The target was the nucleoside diphosphate kinase regulator of Gammaproteobacteria, or possibly one domain of it: MPFPRSVLLGQQDLNRIEALLRRSKADDYRQLFDELDAATVMPDHLLPRDVVVMNSRVTFVDLDTGFESAVKLVYPDEAGAAAGNVSILAPVGAALLGLRVGESIEWPLPGGGRRRLEVVSQERQ

The starting design was a minibinder of 88 residues: PSEEQEIAKVLEELMDELGRRYPGNPIARAIYIAIVDYYLLAERILELERRMRERGEDVEEEIRETRRRAREKVEEIRRLLRELEREQ

Predicted complex (target, then binder):
């Protein structure tokens, strides 16, 4: 059985996400809590440039269809600003944080299915 | 299940069909992107409804706006499907 893959996380993002989660019930965001607990945390200036961070525009490919799309990973207050914004509190947002280009995740869809997505690129904004 | 969740299940089947039948097709890709946008709006609606129900937050107008944008995405998907069929 493979071990869970840990993600890379900058200290500033960790601090801000933890502050956000202190106002929330842990059961509501168990996946995100578990990711933060497993993350490899480092000073922001040491974080590799290809790691998805808060406010990254992430381009991904759907491994089942080959189609590409993009989202911007944001804090909840910004999620309504544009259609392509995804909150860190949403399942796909939590799954993208801390990944590197070339890594993949499963996105649990609102209708009950799942998609495999691979990060093709990310651009910090 | 909400209307958004039922639509999301139909759109998942559409994504699979587009990938199988129209690999590399730019209209199919545009439909896929619109479906992803719909999913993000649907997840936002569910989150806003939870905040209103469980925390009493005043987000009713934001829910209505997000639903309107979600319906606009469904109309965009339908228009693009018609364009895809015309290329047959």
């Amino acid at each position: 059985m493979p071990f869970p893959r840990s993600v890379l996380l900058g200290q500033q993002d960790l601090n801000r996400i933890e502050a956000l989660l202190r106002r929330s019930k842990a059961d509501d965001y168990r996946q995100l809590f578990d990711e933060l607990d497993a993350a490899t945390v480092m000073p922001d200036h040491l974080l590799p440039r290809d790691v998805v961070v808060m406010n990254s525009r992430v381009t991904f490919v759907d491994l089942d269809t080959g189609f590409e799309s993009a989202v911007k990973l944001v804090y909840p207050d910004e999620a309504g600003a544009a259609a392509g914004n995804v909150s860190i509190l949403a399942p796909v947002g939590a799954a993208l944080l801390g990944l590197r280009v070339g890594e993949s995740i499963e996105w649990p869809l609102p209708g009950g299915g799942r998609r495999r997505l691979e990060v093709v690129s990310q651009e910090r904004q | 299940p909400s209307e958004e969740q039922e639509i999301a299940k139909v759109l998942e089947e559409l994504m699979d069909e587009l990938g199988r039948r129209y690999p590399g097709n730019p209209i199919a890709r545009a439909i896929y992107i619109a479906i992803v946008d719909y999913y993000l709006l649907a997840e936002r609606i569910l989150e806003l409804e939870r905040r209103m129900r469980e925390r009493g937050e005043d987000v009713e107008e934001e829910i209505r706006e997000t639903r309107r944008r979600a319906r606009e995405k469904v109309e965009e998907i339908r228009r693009l499907l018609r364009e895809l069929e015309r290329e047959q």

The site lay across several target strands, which presented F60, D62, F67, S69, W107 and L109, and extended to the target loop at P110. The binder's second helix covered much of this surface and reached target D28, while its first helix met the loop and target R115. All structures and binding changes were computed by a structure prediction model, not measured. Each mutant was made from, and compared with, the best design so far, called the current lead.

The first mutant combined L18W in the first helix with Y32I in the second, and once these were in the sequence, predicted affinity was far lower. Both original side chains had rested against target F67, and binder Y32 had also touched target S69 and hydrogen-bonded to target D62. Isoleucine could not supply that bond, but the mutant could not be placed reliably on the target, and neither mutation could be blamed alone.

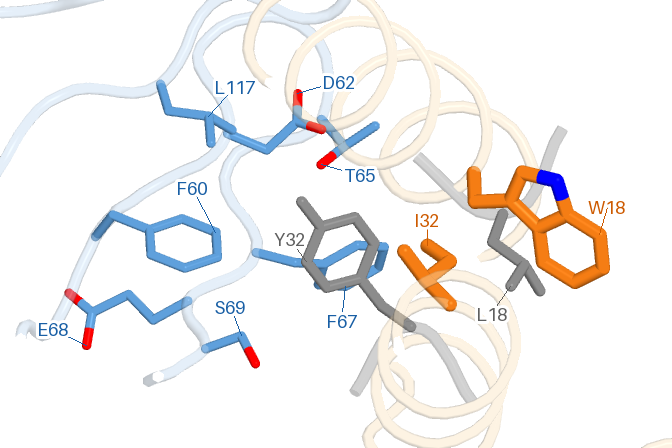
Y32I and L18W, overlaid on the earlier design's pose near target D62, F67 and S69, with old side chains gray, new ones orange and target residues blue. Only one of the repeated predictions is pictured each time, with dashes for its possible hydrogen bonds; a bond that most other predictions lack is treated as absent in the text.

V36W, in the second helix, seemed to hurt predicted binding. The valine had contacted target F60 and W107. Tryptophan reached target S69, L109, R115 and L117 as well, but binder Y32 and I33 lost target S69, and binder Y39 lost target W107. The large ring probably made its new contacts at its neighbours' expense.

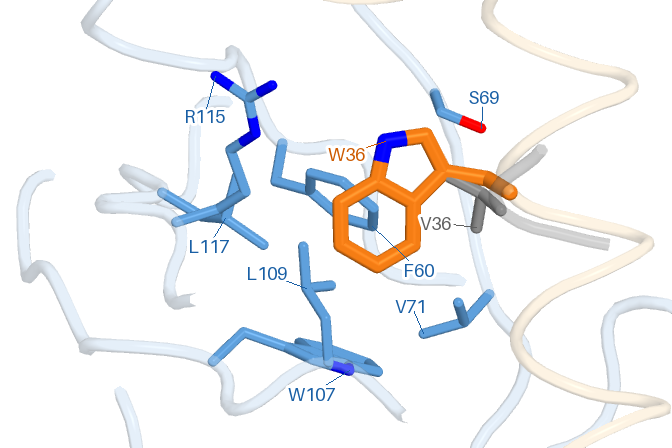
V36W among target F60, S69, W107, L109 and R115.

With D37E, in the second helix, the binder was expected to bind more tightly. Aspartate and glutamate both lay against target A83, so the contacts did not explain the gain. Glutamate's greater preference for helices, at the same charge, may have contributed. This mutant became the current lead.

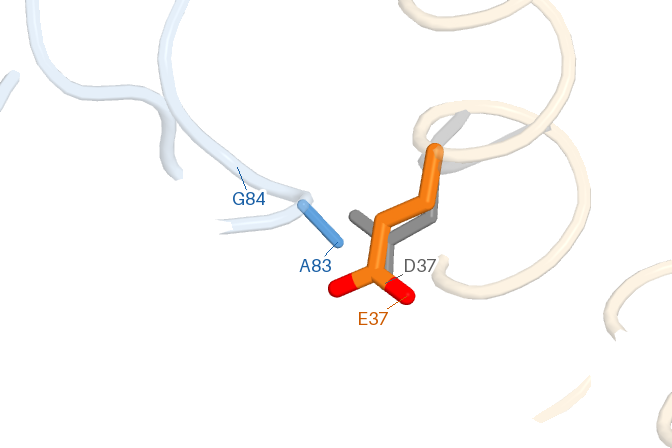
D37E beside target A83 and G84.

As a result of Y32M and I33R, neighbours in the second helix, modelled affinity decreased. Methionine kept the tyrosine's contact with target F67 but lost target S69 and the hydrogen bond to target D62. Arginine only grazed target F67, whereas isoleucine had sat against target S69. Binder L18 and A28 also lost target F67, suggesting that the pair had loosened the whole patch.

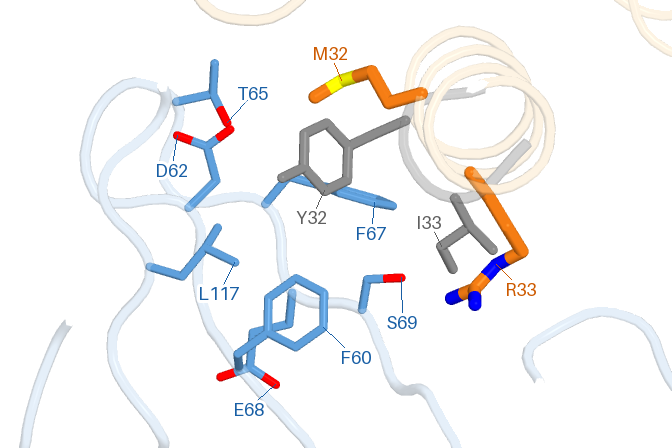
Y32M and I33R near target D62, F67, E68 and S69.

The computed outcome of V36W, now added to the design carrying D37E, was a large loss in engagement of the target. Tryptophan again spread beyond target F60 and W107 to target S69, L109, R115 and L117, and binder Y39 again lost target W107. Competition between the bulky binder rings was plausible, although the contacts did not explain why the penalty was greater here.

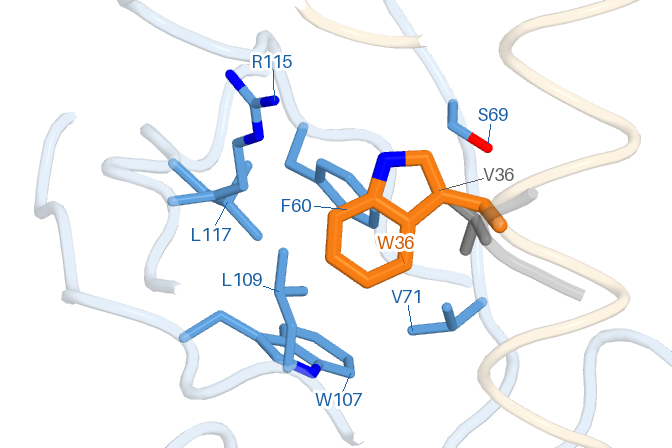
V36W with target F60, W107, L109 and L117.

Once I33R and Y39L were in the second helix, predicted affinity was higher. Arginine preserved the contact with target S69 and added a hydrogen bond to the backbone of target E68. Leucine touched target W107, L109 and P110 just as tyrosine had, so a smaller nonpolar side chain apparently sufficed on that hydrophobic surface. Elsewhere, binder E12 gained hydrogen bonds to target G111 and R115, and target D28 exchanged the nearby like charge of binder E54 for a salt bridge with binder R55. Neither mutation could take sole credit, and both joined D37E in the current lead.

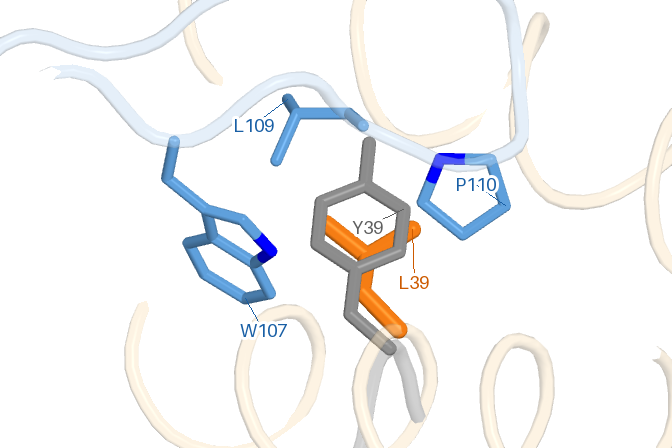
Y39L against target W107, L109 and P110.

E12Q in the first helix, together with V36M in the second, appeared to weaken modelled binding. The glutamate had hydrogen-bonded to the backbone of target G111 and G113 and, through its own backbone, to target R115. Glutamine retained only the contact with target L109. Methionine touched target F60 and W107, where valine in the current lead touched only the latter. The lost hydrogen bonds were a likely cost, though the mutations were not separated.

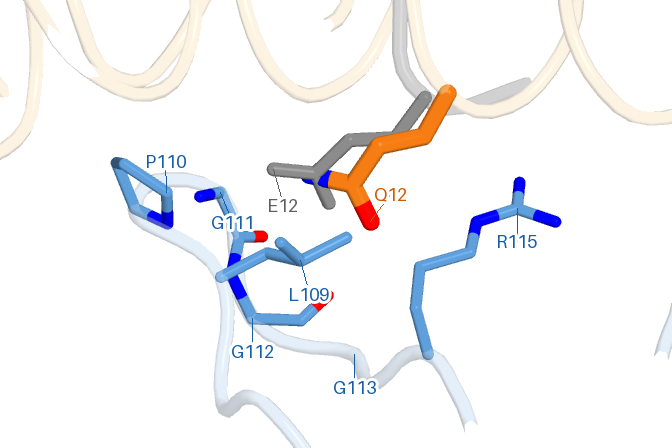
E12Q beside target L109, G111, G113 and R115.

With P23G, in a binder loop, binding was expected to be about as tight as before. Proline had made no consistent contact, and glycine merely brushed target F67. The position seemed peripheral to the interface, and the mutation was not kept.

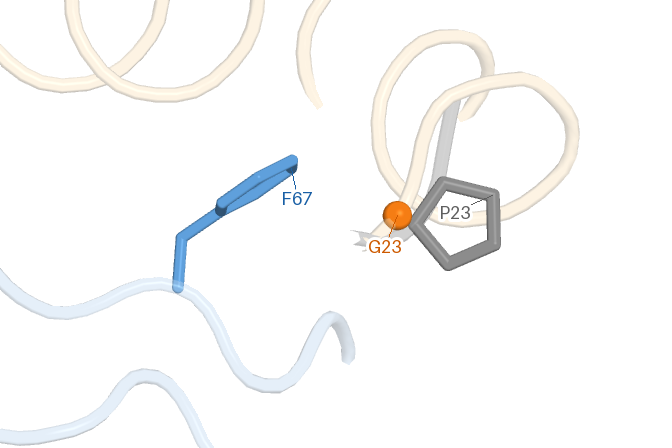
P23G near target F67.

As a result of E12M alone, in the first helix, computed affinity fell. Methionine lay against target L109 and G112 and kept the backbone hydrogen bond to target R115, but the bonds to target G111 and G113 disappeared. Binder L39 also lost target L109. Taken with the glutamine mutant, this suggested that the exposed backbone of the glycine-rich loop preferred a carboxylate to a neutral side chain of similar length.

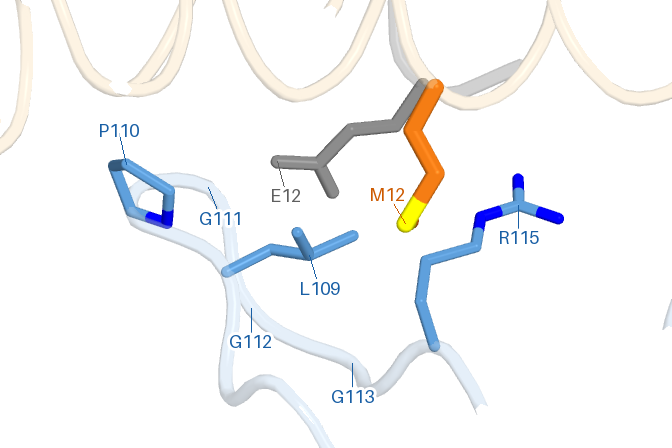
E12M beside target L109, G111, G112 and G113.

The predicted outcome of V36W with M52Q, both in the second helix, was essentially no change in engagement. Position 52 made no lasting target contact in either form. Tryptophan kept target W107, added target S69, V71 and L117, and hydrogen-bonded to the backbone of target A70. However, binder Y32 and R33 lost target S69, and binder L18 lost target F67. Gains and losses apparently cancelled, and the current lead stood.

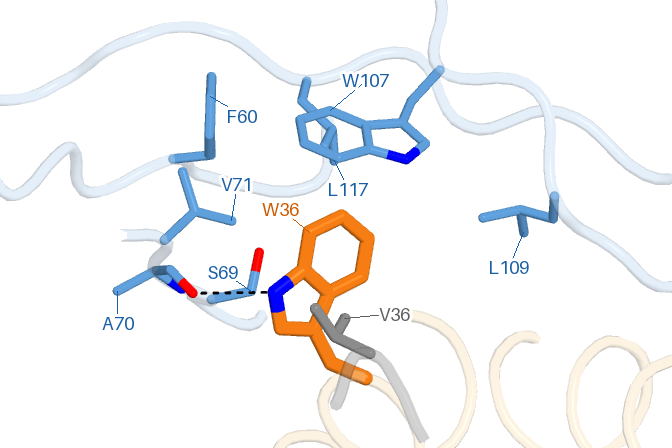
V36W among target S69, A70, V71, W107 and L117.

Once E62A was in the binder's third helix, modelled affinity was about the same. Neither glutamate nor alanine engaged the target consistently, so removing the charge presumably cost the interface little. The mutation was set aside.

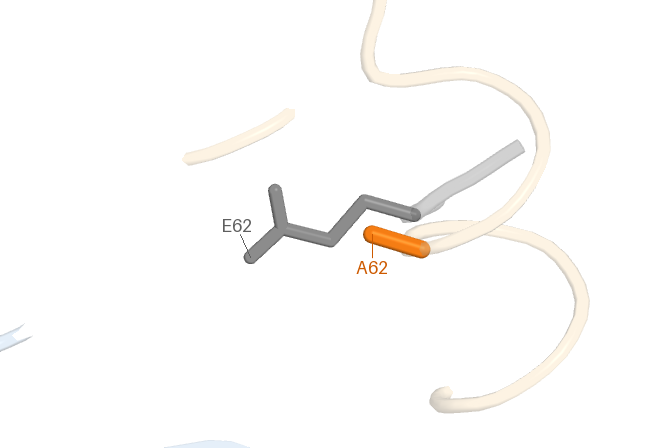
E62A in the binder, with no target residue close enough to be drawn.

L46I in the second helix and R69T in the third seemed not to matter for predicted binding. Leucine and isoleucine both just skimmed target P110. Threonine gave up the arginine's hydrogen bond to the backbone of target G80, which suggested that this bond was dispensable. The current lead was retained.

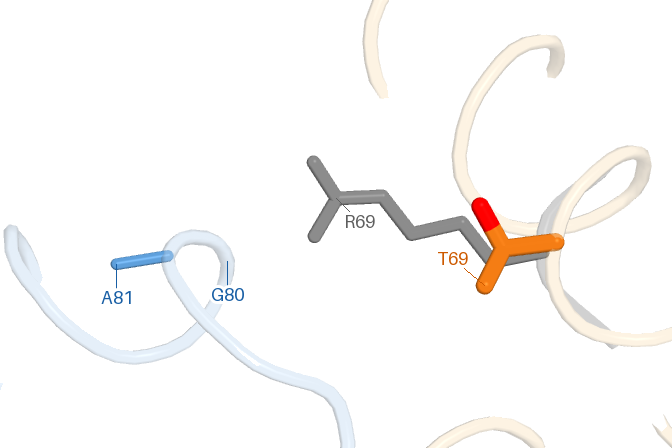
R69T near target G80 and A81.

With V36W alone on the current lead, the binder was expected to bind about as tightly. The ring made the same contacts as it had alongside M52Q, including the bond to target A70, and its neighbours again lost target S69 and F67. Tryptophan was thus tolerated after I33R and Y39L, perhaps because the smaller leucine let it settle differently. It offered no advantage, so valine stayed.

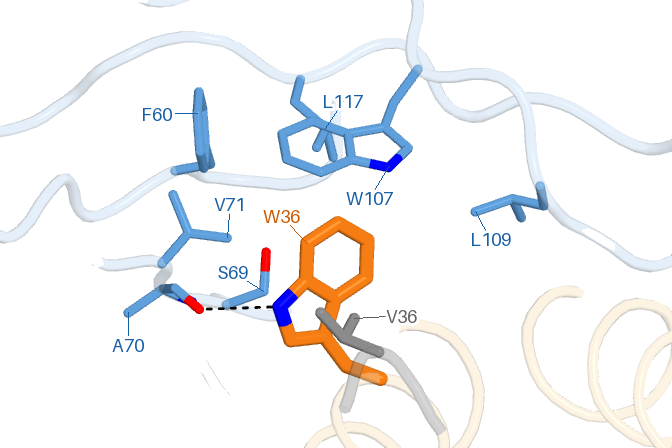
V36W with target S69, A70, V71 and W107.

After R51M, in the second helix, computed affinity held roughly steady. Neither side chain had a regular partner on the target. Binder R44 lost its contact with target A79 at no evident cost, and the mutation was not carried forward.

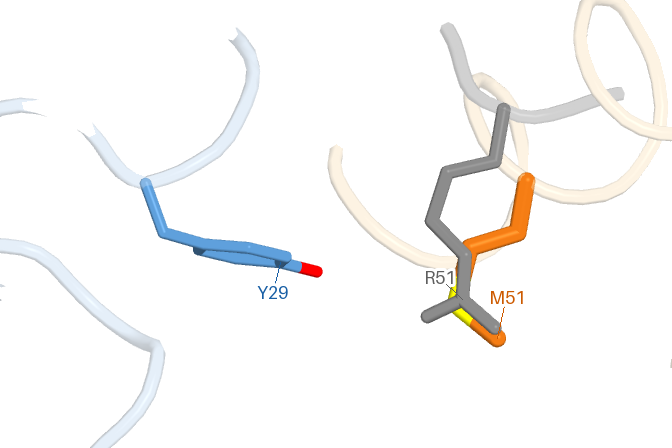
R51M near target Y29.

The modelled outcome of D16S, in the first helix, was no appreciable change in engagement. A salt bridge to target R115 became a hydrogen bond to the same residue. Binder M15 and L18 lost target R115 and F67, respectively, while binder L40 and L41 gained target V71 and A83. A neutral polar partner apparently served about as well as a charged one, but the current lead kept its aspartate.

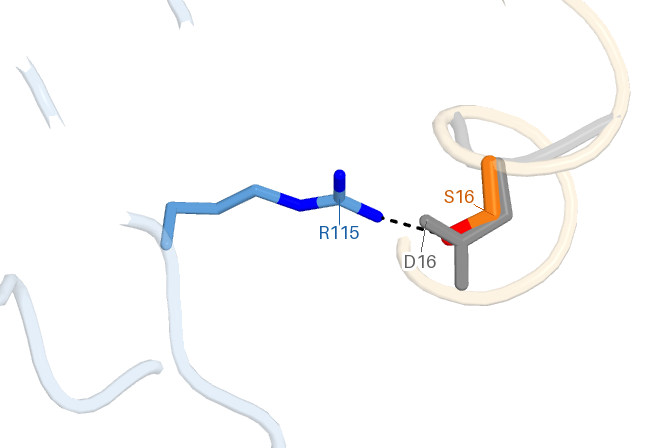
D16S beside target R115.

Once Y32R in the second helix and A70L in the third were in the sequence, predicted affinity was far lower. Arginine lay against target T65 and F67, without the tyrosine's hydrogen bond to target D62 or its contact with target S69. Despite the opposite charges, no salt bridge replaced that bond. Binder L18 and A28 lost target F67, and new contacts from binder E43 around target P91 did not compensate. Binder position 70 had no settled target contact before or after, making Y32R the likelier cause, although an indirect effect of the leucine remained possible.

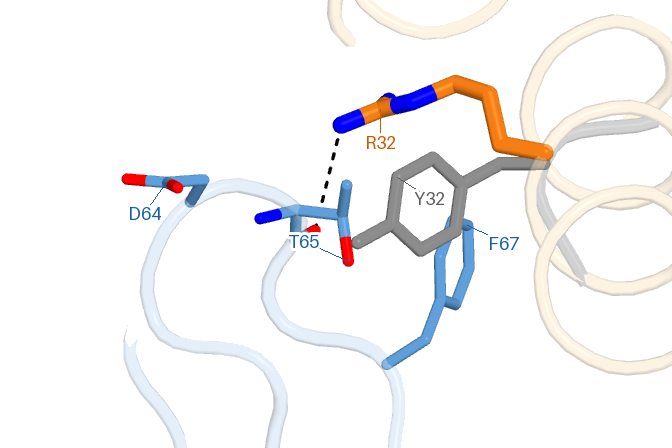
Y32R near target D64, T65 and F67, with the old binder overlaid on the new pose.

The best design overall carried D37E, I33R and Y39L, had a confidently modelled interface, and was predicted to bind far better than the starting design: PSEEQEIAKVLEELMDELGRRYPGNPIARAIYRAIVEYLLLAERILELERRMRERGEDVEEEIRETRRRAREKVEEIRRLLRELEREQ

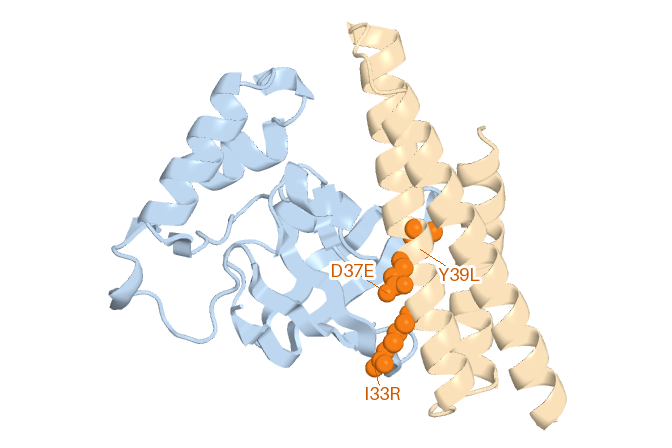
The whole final complex, with the target pale blue, the binder pale orange and the side chains of D37E, I33R and Y39L as orange spheres.

Against this target, the predictions favored a nonpolar centre of moderately sized side chains, flanked by hydrogen bonds. Binder V36, L39 and L40 covered target W107, with the leucine at 39 extending to target L109 and P110. On one flank they favored binder Y32, whose ring could meet target F67 while its hydroxyl reached target D62. On the other they favored the carboxylate of binder E12 at the backbone of target G111 and G113. Glutamate was preferred to aspartate at binder position 37, and arginine at 33 was favored in the company of binder Y32 and L39. Binder position 16 accepted either aspartate or serine opposite target R115.

The predictions argued against removing the charge at binder position 12, and against replacing the tyrosine at 32, although that was only tried alongside other mutations. Changes at binder positions 23, 46, 51, 52, 62 and 69 brought no predicted benefit. Extra bulk at position 36 was neutral at best and often harmful, probably because a side chain that touched more of the target also displaced its neighbours.